The binder covers a surface of β-strands on the single-stranded DNA-binding protein of Staphylococcus epidermidis, where exposed aromatic and aliphatic side chains lie among lysines and arginines. It is a 94-residue minibinder that meets this surface with its first and fourth helices.

Target sequence: MLNKIVIVGRMTKDAQIYEKEDNKIATFCVATERNYKDDNNEISTDYLLCKAFGKTATNIEKYTSQGTLVGITGQMRSRKYEKEGQTHFVTELYVETIKFMSPKNKNNETPSDNQFENNTYQPDDLEIIHI

Starting binder: GVTLQDAYDGLTLFSNFMERLKEGIPLAVADAMQDMLDFLRRKMGGELPPALRRRLKRQIRRLRRQRGRVSPKQKKAAFDVMFDAFMALKKAAD

Predicted structure:
Amino acid sequence: MLNKIVIVGRMTKDAQIYEKEDNKIATFCVATERNYKDDNNEISTDYLLCKAFGKTATNIEKYTSQGTLVGITGQMRSRKYEKEGQTHFVTELYVETIKFMSPKNKNNETPSDNQFENNTYQPDDLEIIHI
Amino acid sequence: GVTLQDAYDGLTLFSNFMERLKEGIPLAVADAMQDMLDFLRRKMGGELPPALRRRLKRQIRRLRRQRGRVSPKQKKAAFDVMFDAFMALKKAAD
């Protein structure tokens, strides 16, 4: 069965890292613009939730930040969960390869970011307890 | 043996567990951990370290007896066990 995704887009925030010792899982969101304008002459943005593990996650933590341009290949996977009596469906891009296509953003030099207020989806801000 | 596809399936199970852990409902967290344990038994068989299996079972039992929301201490304990479970699966797939 064919399941391959190739995208280029920008990270909406720094990746959320789940880690223990030297092992990591990265969760992040990539904003990718469509190639066309909608009926209001505006470009729509798609927000894709991505996950990576192992060395790929380590490299994402090291080489990316909010706004970094990345090229990603991987596969789409769906899952569902129950929250407050409702079923929620989540479709995620599981990263197989990543290309870092711009320098890591310097957060202290980034302007106050009104574009985050326009995002309809953000990665979860689960509190990670490091040990 | 354990394949790369199995590692991706494990990541799906871990992701569902994290959603349950954020909600903090003990039975939901225990069920997500049970799903991982069942998957590991099926895919890893004898490669599943007995200590890890026992740690998973212990956390599942504690959560199933838990009244009220999962405490921060319990969240850390469950996270540590599930992260180790996923990493054991990943290593077997390597």
């Amino acid at each position: 069965m064919l399941n391959k995704i190739v995208i280029v887009g920008r990270m909406t925030k720094d990746a959320q890292i789940y880690e223990k010792e030297d092992n990591k899982i990265a969760t992040f969101c990539v904003a990718t613009e469509r190639n066309y304008k909608d009926d209001n002459n505006e470009i729509s943005t798609d927000y894709l939730l991505c996950k990576a593990f192992g060395k790929t996650a380590t490299n994402i933590e090291k080489y990316t930040s909010q706004g970094t341009l990345v090229g990603i290949t991987g596969q789409m996977r769906s899952r569902k969960y129950e929250k407050e009596g409702q079923t929620h469906f989540v479709t995620e891009l599981y990263v197989e390869t990543i290309k870092f296509m711009s320098p890591k953003n310097k957060n202290n030099e980034t302007p106050s970011d009104n574009q985050f207020e326009n995002n309809t989806y953000q990665p979860d801000d689960l509190e990670i307890i490091h040990i | 043996g354990v394949t790369l596809q199995d590692a991706y399936d494990g990541l799906t199970l871990f992701s569902n567990f994290m959603e349950r852990l954020k909600e903090g409902i003990p039975l939901a967290v225990a069920d997500a951990m049970q799903d991982m344990l069942d998957f590991l038994r099926r895919k890893m068989g004898g490669e599943l370290p007995p200590a890890l299996r026992r740690r998973l079972k212990r956390q599942i039992r504690r959560l199933r007896r838990q009244r009220g929301r999962v405490s921060p201490k319990q969240k850390k304990a469950a996270f540590d066990v599930m992260f180790d479970a996923f990493m054991a699966l990943k290593k077997a797939a390597d």

All structures here are computed, and every verdict on binding is a prediction drawn from them rather than a measurement. Each trial makes replacements in the binder and is compared with the parent, the best design up to that point.

## Trial 1: Positions 5, 15 and 90

Will Q to E at position 5, S to M at position 15 and K to Y at position 90 let the binder engage the target more strongly?

Prediction: No, less strongly. In the parent, Q5 and S15 of helix 1 respectively hydrogen-bond to target R77 and rest against target R79, while K90 of helix 4 lies on target F53. The variant cannot be placed reliably on the target, so its contacts offer no explanation. The starting design remains the parent.

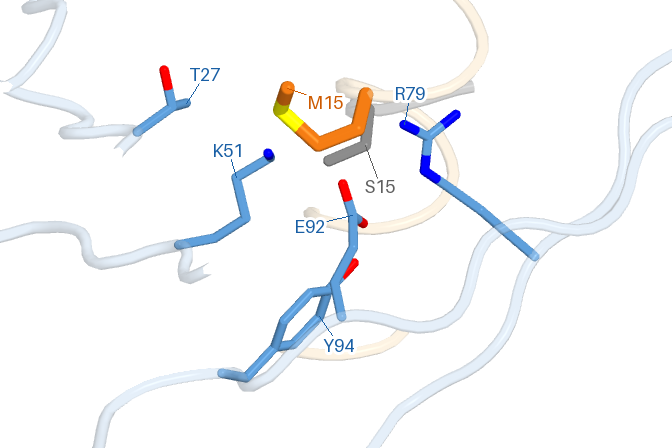
S to M at position 15 near target T27, K51 and R79, with the old side chain gray, the new one orange and target residues blue. Each close-up shows one of several predicted models, with close polar atoms joined by dashes; the text counts only contacts that most of the models share.

## Trial 2: Position 18

Should we worry that M to F at position 18 might spoil binding?

Prediction: Yes, binding is expected to worsen. The binder's M18, on helix 1, leans against target Y18. A rigid ring may fit less easily than flexible methionine, but the variant's placement is too uncertain to tell. Methionine stays.

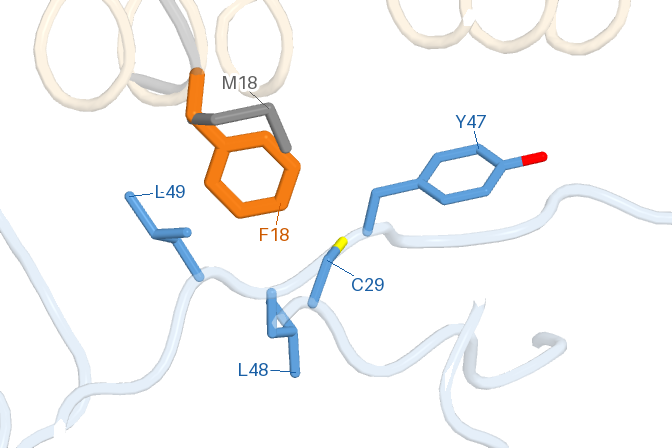
M to F at position 18, with the old binder laid onto the new pose and target C29, Y47, L48 and L49 drawn.

## Trial 3: Positions 12, 18 and 19

In which direction do T to D at position 12, M to I at position 18 and E to D at position 19 push binding?

Prediction: Slightly upward. On helix 1, D12 keeps threonine's hydrogen bond to target Y94 and its contact with R79, and adds a salt bridge to target R77. I18 still meets target Y18, and the shorter D19 still pairs with target R79 but no longer reaches Y81. The binder's N16 and R20 also give up some contact. An extra carboxylate beside the arginines may outweigh these losses, though no replacement is tested alone. All three are carried forward.

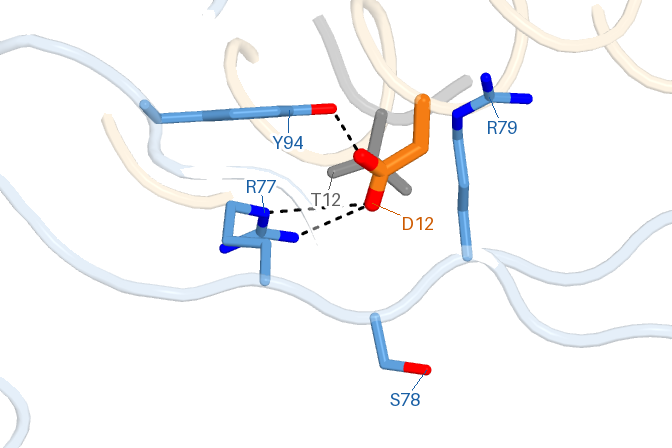
T to D at position 12, with target R77, R79 and Y94.

## Trial 4: Positions 22, 79 and 80

Would K to Y at position 22, F to Y at position 79 and D to Y at position 80 hurt the binder's hold?

Prediction: No, they likely have no real effect. K22 of helix 1 only grazes target Y18, whereas Y22 reaches Y121, L126, I129 and H130 in the target's tail. On helix 4, Y79 trades contact with target Y18 for a hydrogen bond to the target's E19 backbone, Y80 stays against target K20, and both touch target P123. The added contacts bring no predicted gain, perhaps because the tail is mobile. The parent is kept.

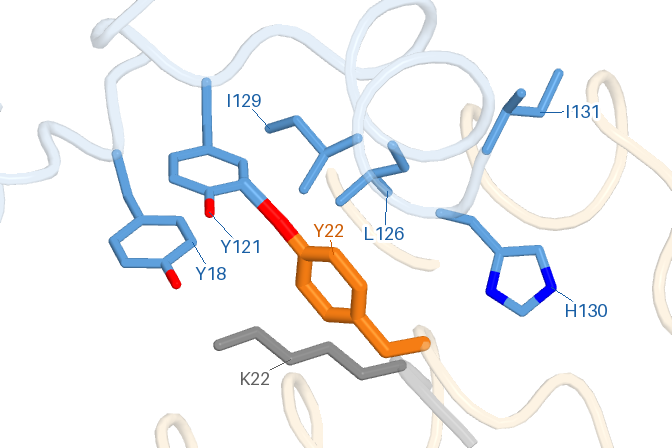
K to Y at position 22, with target Y18, Y121, L126, I129 and H130.

## Trial 5: Position 76

Will K to I at position 76 make the binder grip more firmly?

Prediction: No, less firmly. K76 of helix 4 has no consistent partner, and isoleucine finds I129 in the target's tail. Helix 1 gains some contact with target F53 and Y94, but binder I18 leaves target Y18 and binder D80 leaves target K20. Those losses may matter more than the gains. Lysine stays.

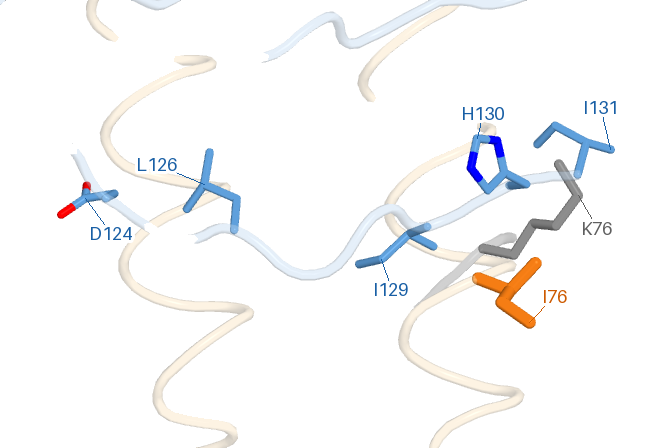
K to I at position 76, with target L126, I129 and I131.

## Trial 6: Positions 15 and 79

Is there reason to fear for binding with S to M at position 15 and F to V at position 79?

Prediction: No, they seem to leave it alone. M15 keeps serine's contact with target R79 and extends to T27 and K51. The smaller V79 loses target Y18 and touches I131 instead. A gain at one site could be cancelling a loss at the other, or both could be neutral. Neither is kept.

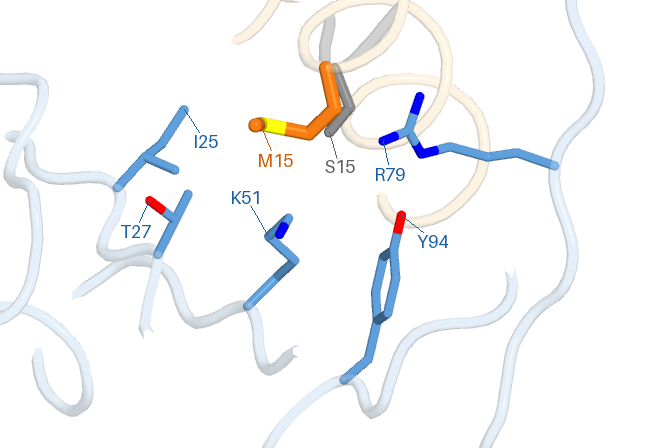
S to M at position 15, with target I25, T27, K51 and R79.

## Trial 7: Positions 18 and 87

Which way do I to M at position 18 and M to F at position 87 move binding?

Prediction: Upward, by a large margin. On helix 4, M87 touches only target N23, while F87 spreads across N23, K24 and I25. The restored M18 keeps target Y18 and adds H130. The binder also shifts, giving its D12 more contact with target Y94. A broad ring plausibly covers this strand better than a thin chain, although the paired replacements and the shift cannot be separated here. This design becomes the parent.

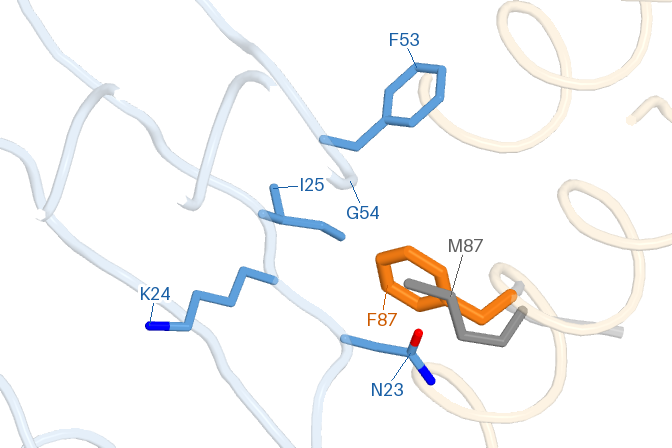
M to F at position 87, with target N23, K24 and I25.

## Trial 8: Position 15

Would S to F at position 15 harm how the binder sticks?

Prediction: No, it should help. The small serine on helix 1 touches only target R79. Phenylalanine instead lies against target Y18, I25, T27 and K51, apparently covering nonpolar surface that serine leaves open. That seems worth the contacts lost elsewhere, including binder L11 with target K51. F15 is carried forward.

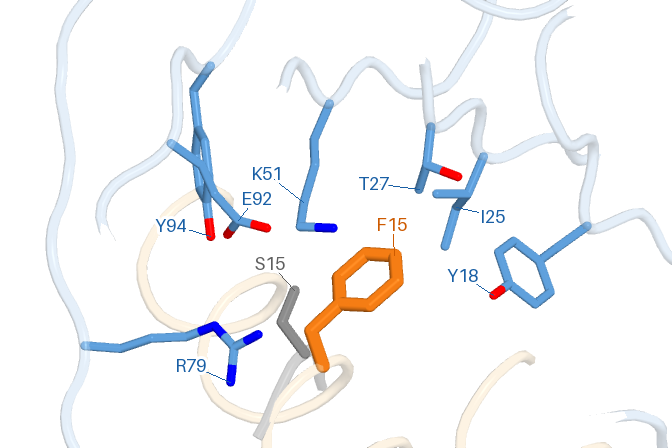
S to F at position 15, with target Y18, I25, T27 and K51.

## Trial 9: Positions 15, 20 and 83

Will F to W at position 15, R to H at position 20 and F to Y at position 83 strengthen binding?

Prediction: No, it should be far weaker. W15 keeps phenylalanine's partners and adds target R79 and L126. H20 touches target Y81 but lacks arginine's hydrogen bond to the E82 backbone. On helix 4, Y83 forms hydrogen bonds to the target backbone at Y18, K20 and N23 while losing K24. Meanwhile, the binder's Q5, Y8 and L11 all lose contacts. The larger rings may lever the start of helix 1 out of place, but no single replacement can be blamed. All are dropped.

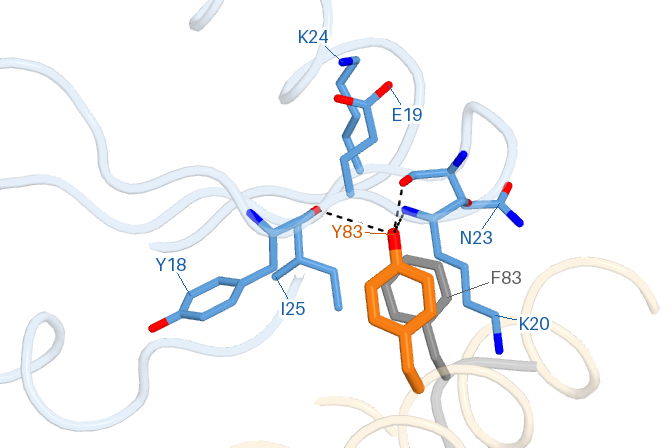
F to Y at position 83, with target Y18, E19, K20, N23, K24 and I25.

## Trial 10: Position 83

Should F to Q at position 83 make us uneasy about binding?

Prediction: Yes, binding is expected to worsen greatly. The binder's F83 nestles among target Y18, E19, K20, N23, K24 and I25. Glutamine exchanges all that packing for a hydrogen bond to the target's E19 backbone, and contacts along helix 1 rearrange. The site appears to need a nonpolar ring more than a polar partner. F83 stays.

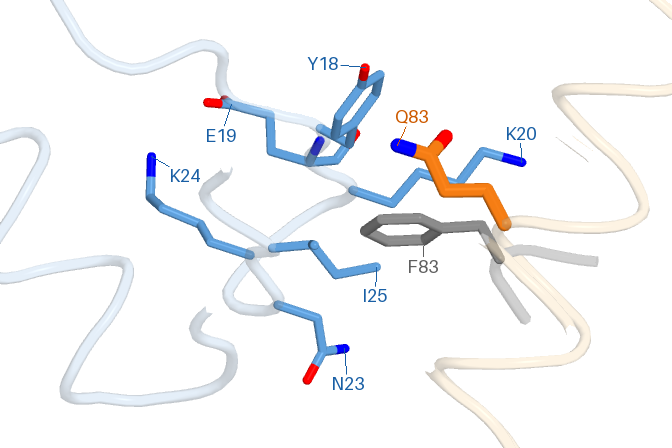
F to Q at position 83, with target Y18, E19, K20, N23, K24 and I25.

## Trial 11: Position 8

In which direction does Y to E at position 8 send binding?

Prediction: Steeply downward. Y8 of helix 1 sits against target F53, Q75, R77 and Y94. Glutamate offers only a salt bridge to R77, and the binder's Q5 loses its hydrogen bond to that arginine. With binder D9 and D12 already paired to R77, another acid probably adds too little to repay the lost aromatic packing. Tyrosine stays.

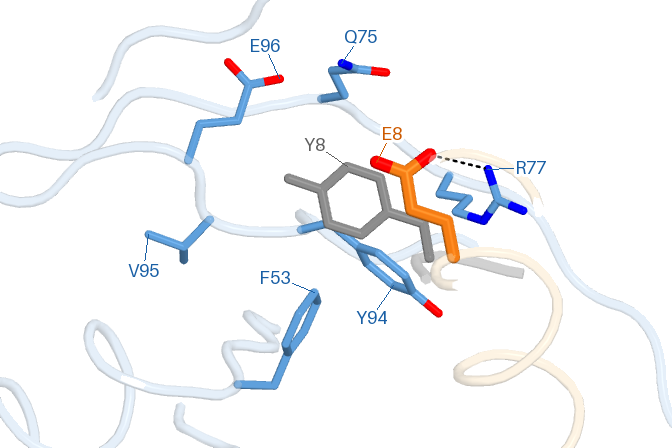
Y to E at position 8, with target F53, Q75, R77 and Y94.

## Trial 12: Position 16

Would N to D at position 16 loosen the binder's hold?

Prediction: No, it likely makes little difference. On helix 1, asparagine's hydrogen bond to target R79 becomes a salt bridge. However, binder D12 loses contact with R79, and binder R20 loses its bond to the target's E82 backbone. Since binder D19 already pairs with R79, more charge may be redundant. The parent is kept.

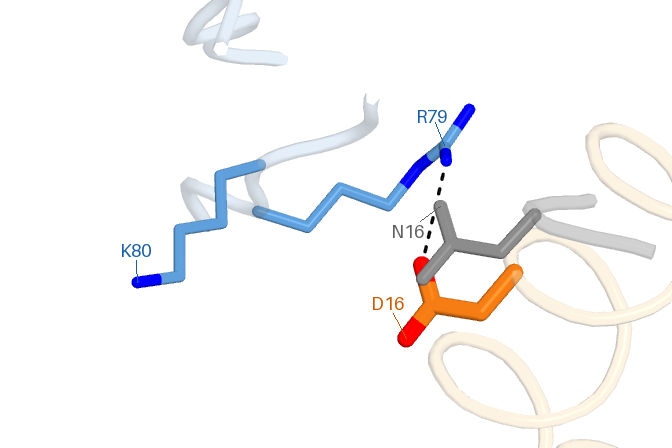
N to D at position 16, with target R79 and K80.

## Trial 13: Positions 5, 16 and 86

Will Q to L at position 5, N to E at position 16 and F to M at position 86 let the binder hold on more tightly?

Prediction: No, less tightly. L5 cannot make glutamine's hydrogen bond to target R77 and touches target M1 instead. E16 only brushes target R79, to which asparagine is hydrogen-bonded. On helix 4, M86 keeps target F53 but loses I25. Any of these losses could contribute, and none of the replacements is kept.

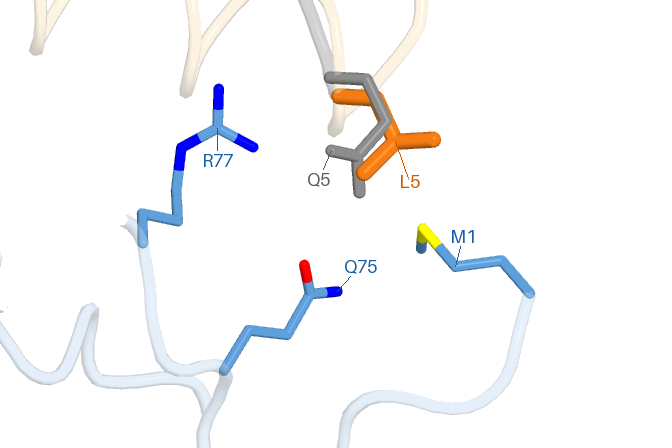
Q to L at position 5, with target M1, Q75 and R77.

## Trial 14: Positions 12, 18 and 70

Need we worry about D to T at position 12, M to L at position 18 and V to L at position 70?

Prediction: No, binding seems about the same. T12 loses the salt bridge to target R77 but keeps the hydrogen bond to Y94. L18 retains target Y18 and I129 and adds L126. Position 70, in a loop, has no lasting target contact with either side chain. The salt bridge may be dispensable, or offset by gains such as a hydrogen bond from binder Y8 to the target's V95 backbone. The parent stands.

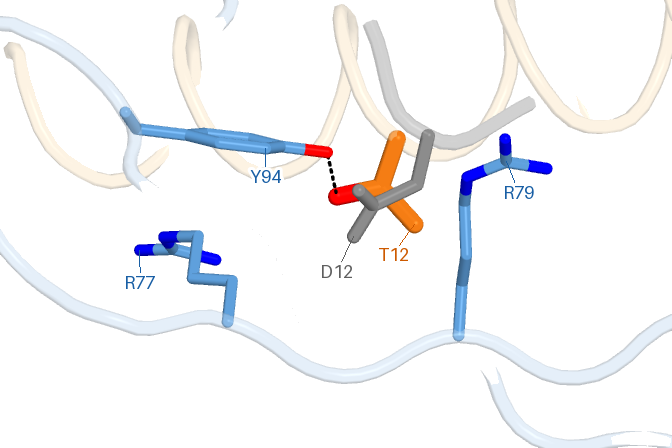
D to T at position 12, with target R77, R79 and Y94.

## Trial 15: Position 14

Which way does F to L at position 14 push binding?

Prediction: Downward. F14 of helix 1 presses on target I25, which the smaller leucine scarcely reaches. The binder's L11 loses I25 too. New contacts with the target's tail apparently fail to make up for uncovering this hydrophobic residue. F14 stays.

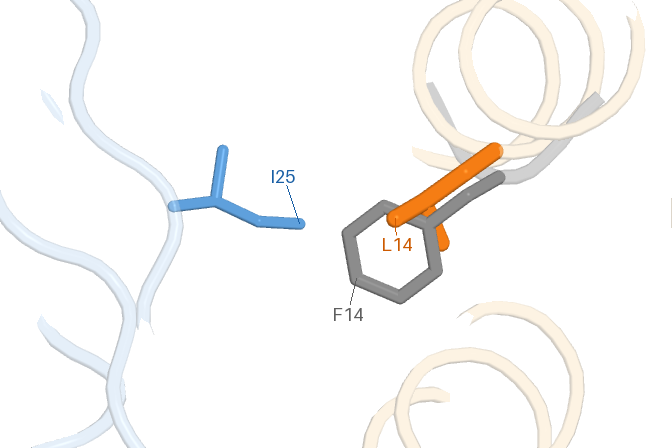
F to L at position 14, with target I25.

## Trial 16: Positions 59 and 87

Would Q to A at position 59 and F to M at position 87 hurt binding?

Prediction: Yes, they are expected to hurt it badly. Position 59, on helix 3, makes no regular target contact before or after. M87 keeps target N23 but gives up the ring's contacts with K24 and I25. Position 87 is the likelier cause, in keeping with trial 7, although neither trial changes it alone. The parent is kept.

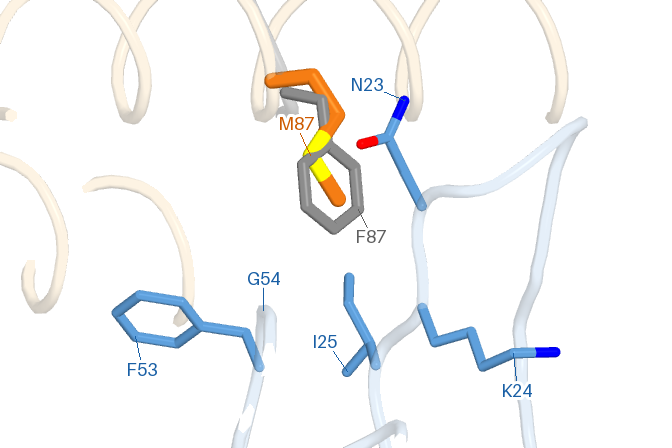
F to M at position 87, with target N23, K24 and I25.

## What the target wants

The best design is the one from trial 8, predicted to bind far better than the start. It carries T to D at position 12, S to F at position 15, E to D at position 19 and M to F at position 87.

Its sequence: GVTLQDAYDGLDLFFNFMDRLKEGIPLAVADAMQDMLDFLRRKMGGELPPALRRRLKRQIRRLRRQRGRVSPKQKKAAFDVMFDAFFALKKAAD

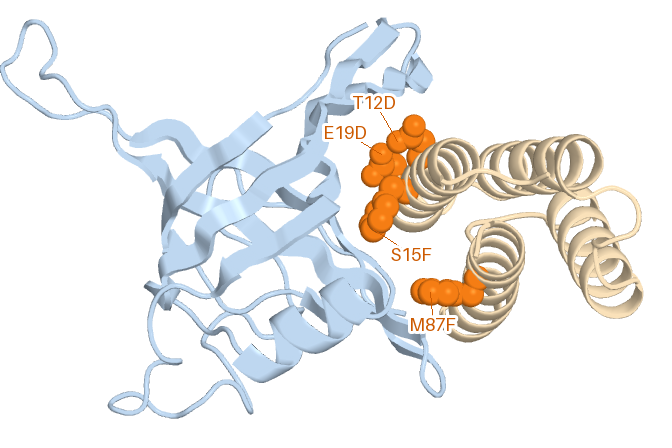
The whole final complex, with the target pale blue, the binder pale orange and side chains that differ from the start as orange spheres.

The predictions favor aromatic side chains laid across the target's exposed strands. On helix 1, that means tyrosine at position 8 against target F53 and Y94, and phenylalanines at 14 and 15 around target I25. On helix 4, it means phenylalanine at 83 and probably at 87, over target N23 to I25, with weaker evidence for phenylalanine at 86. Binder position 18 suits methionine and appears to tolerate leucine or isoleucine.

Beside this core, the favored design meets target R77 and R79 with acids at positions 9, 12 and 19 and amides at 5 and 16. Threonine at 12 and aspartate at 16 also seem acceptable.

The predictions argue against polar, nonaromatic replacements at 8 or 83, a smaller side chain at 14 and phenylalanine at 18, and suggest caution about enlarging the rings at 15 and 83. Extra contacts with the target's tail bring no dependable predicted gain, and new hydrogen bonds or salt bridges appear to be a poor trade for aromatic packing.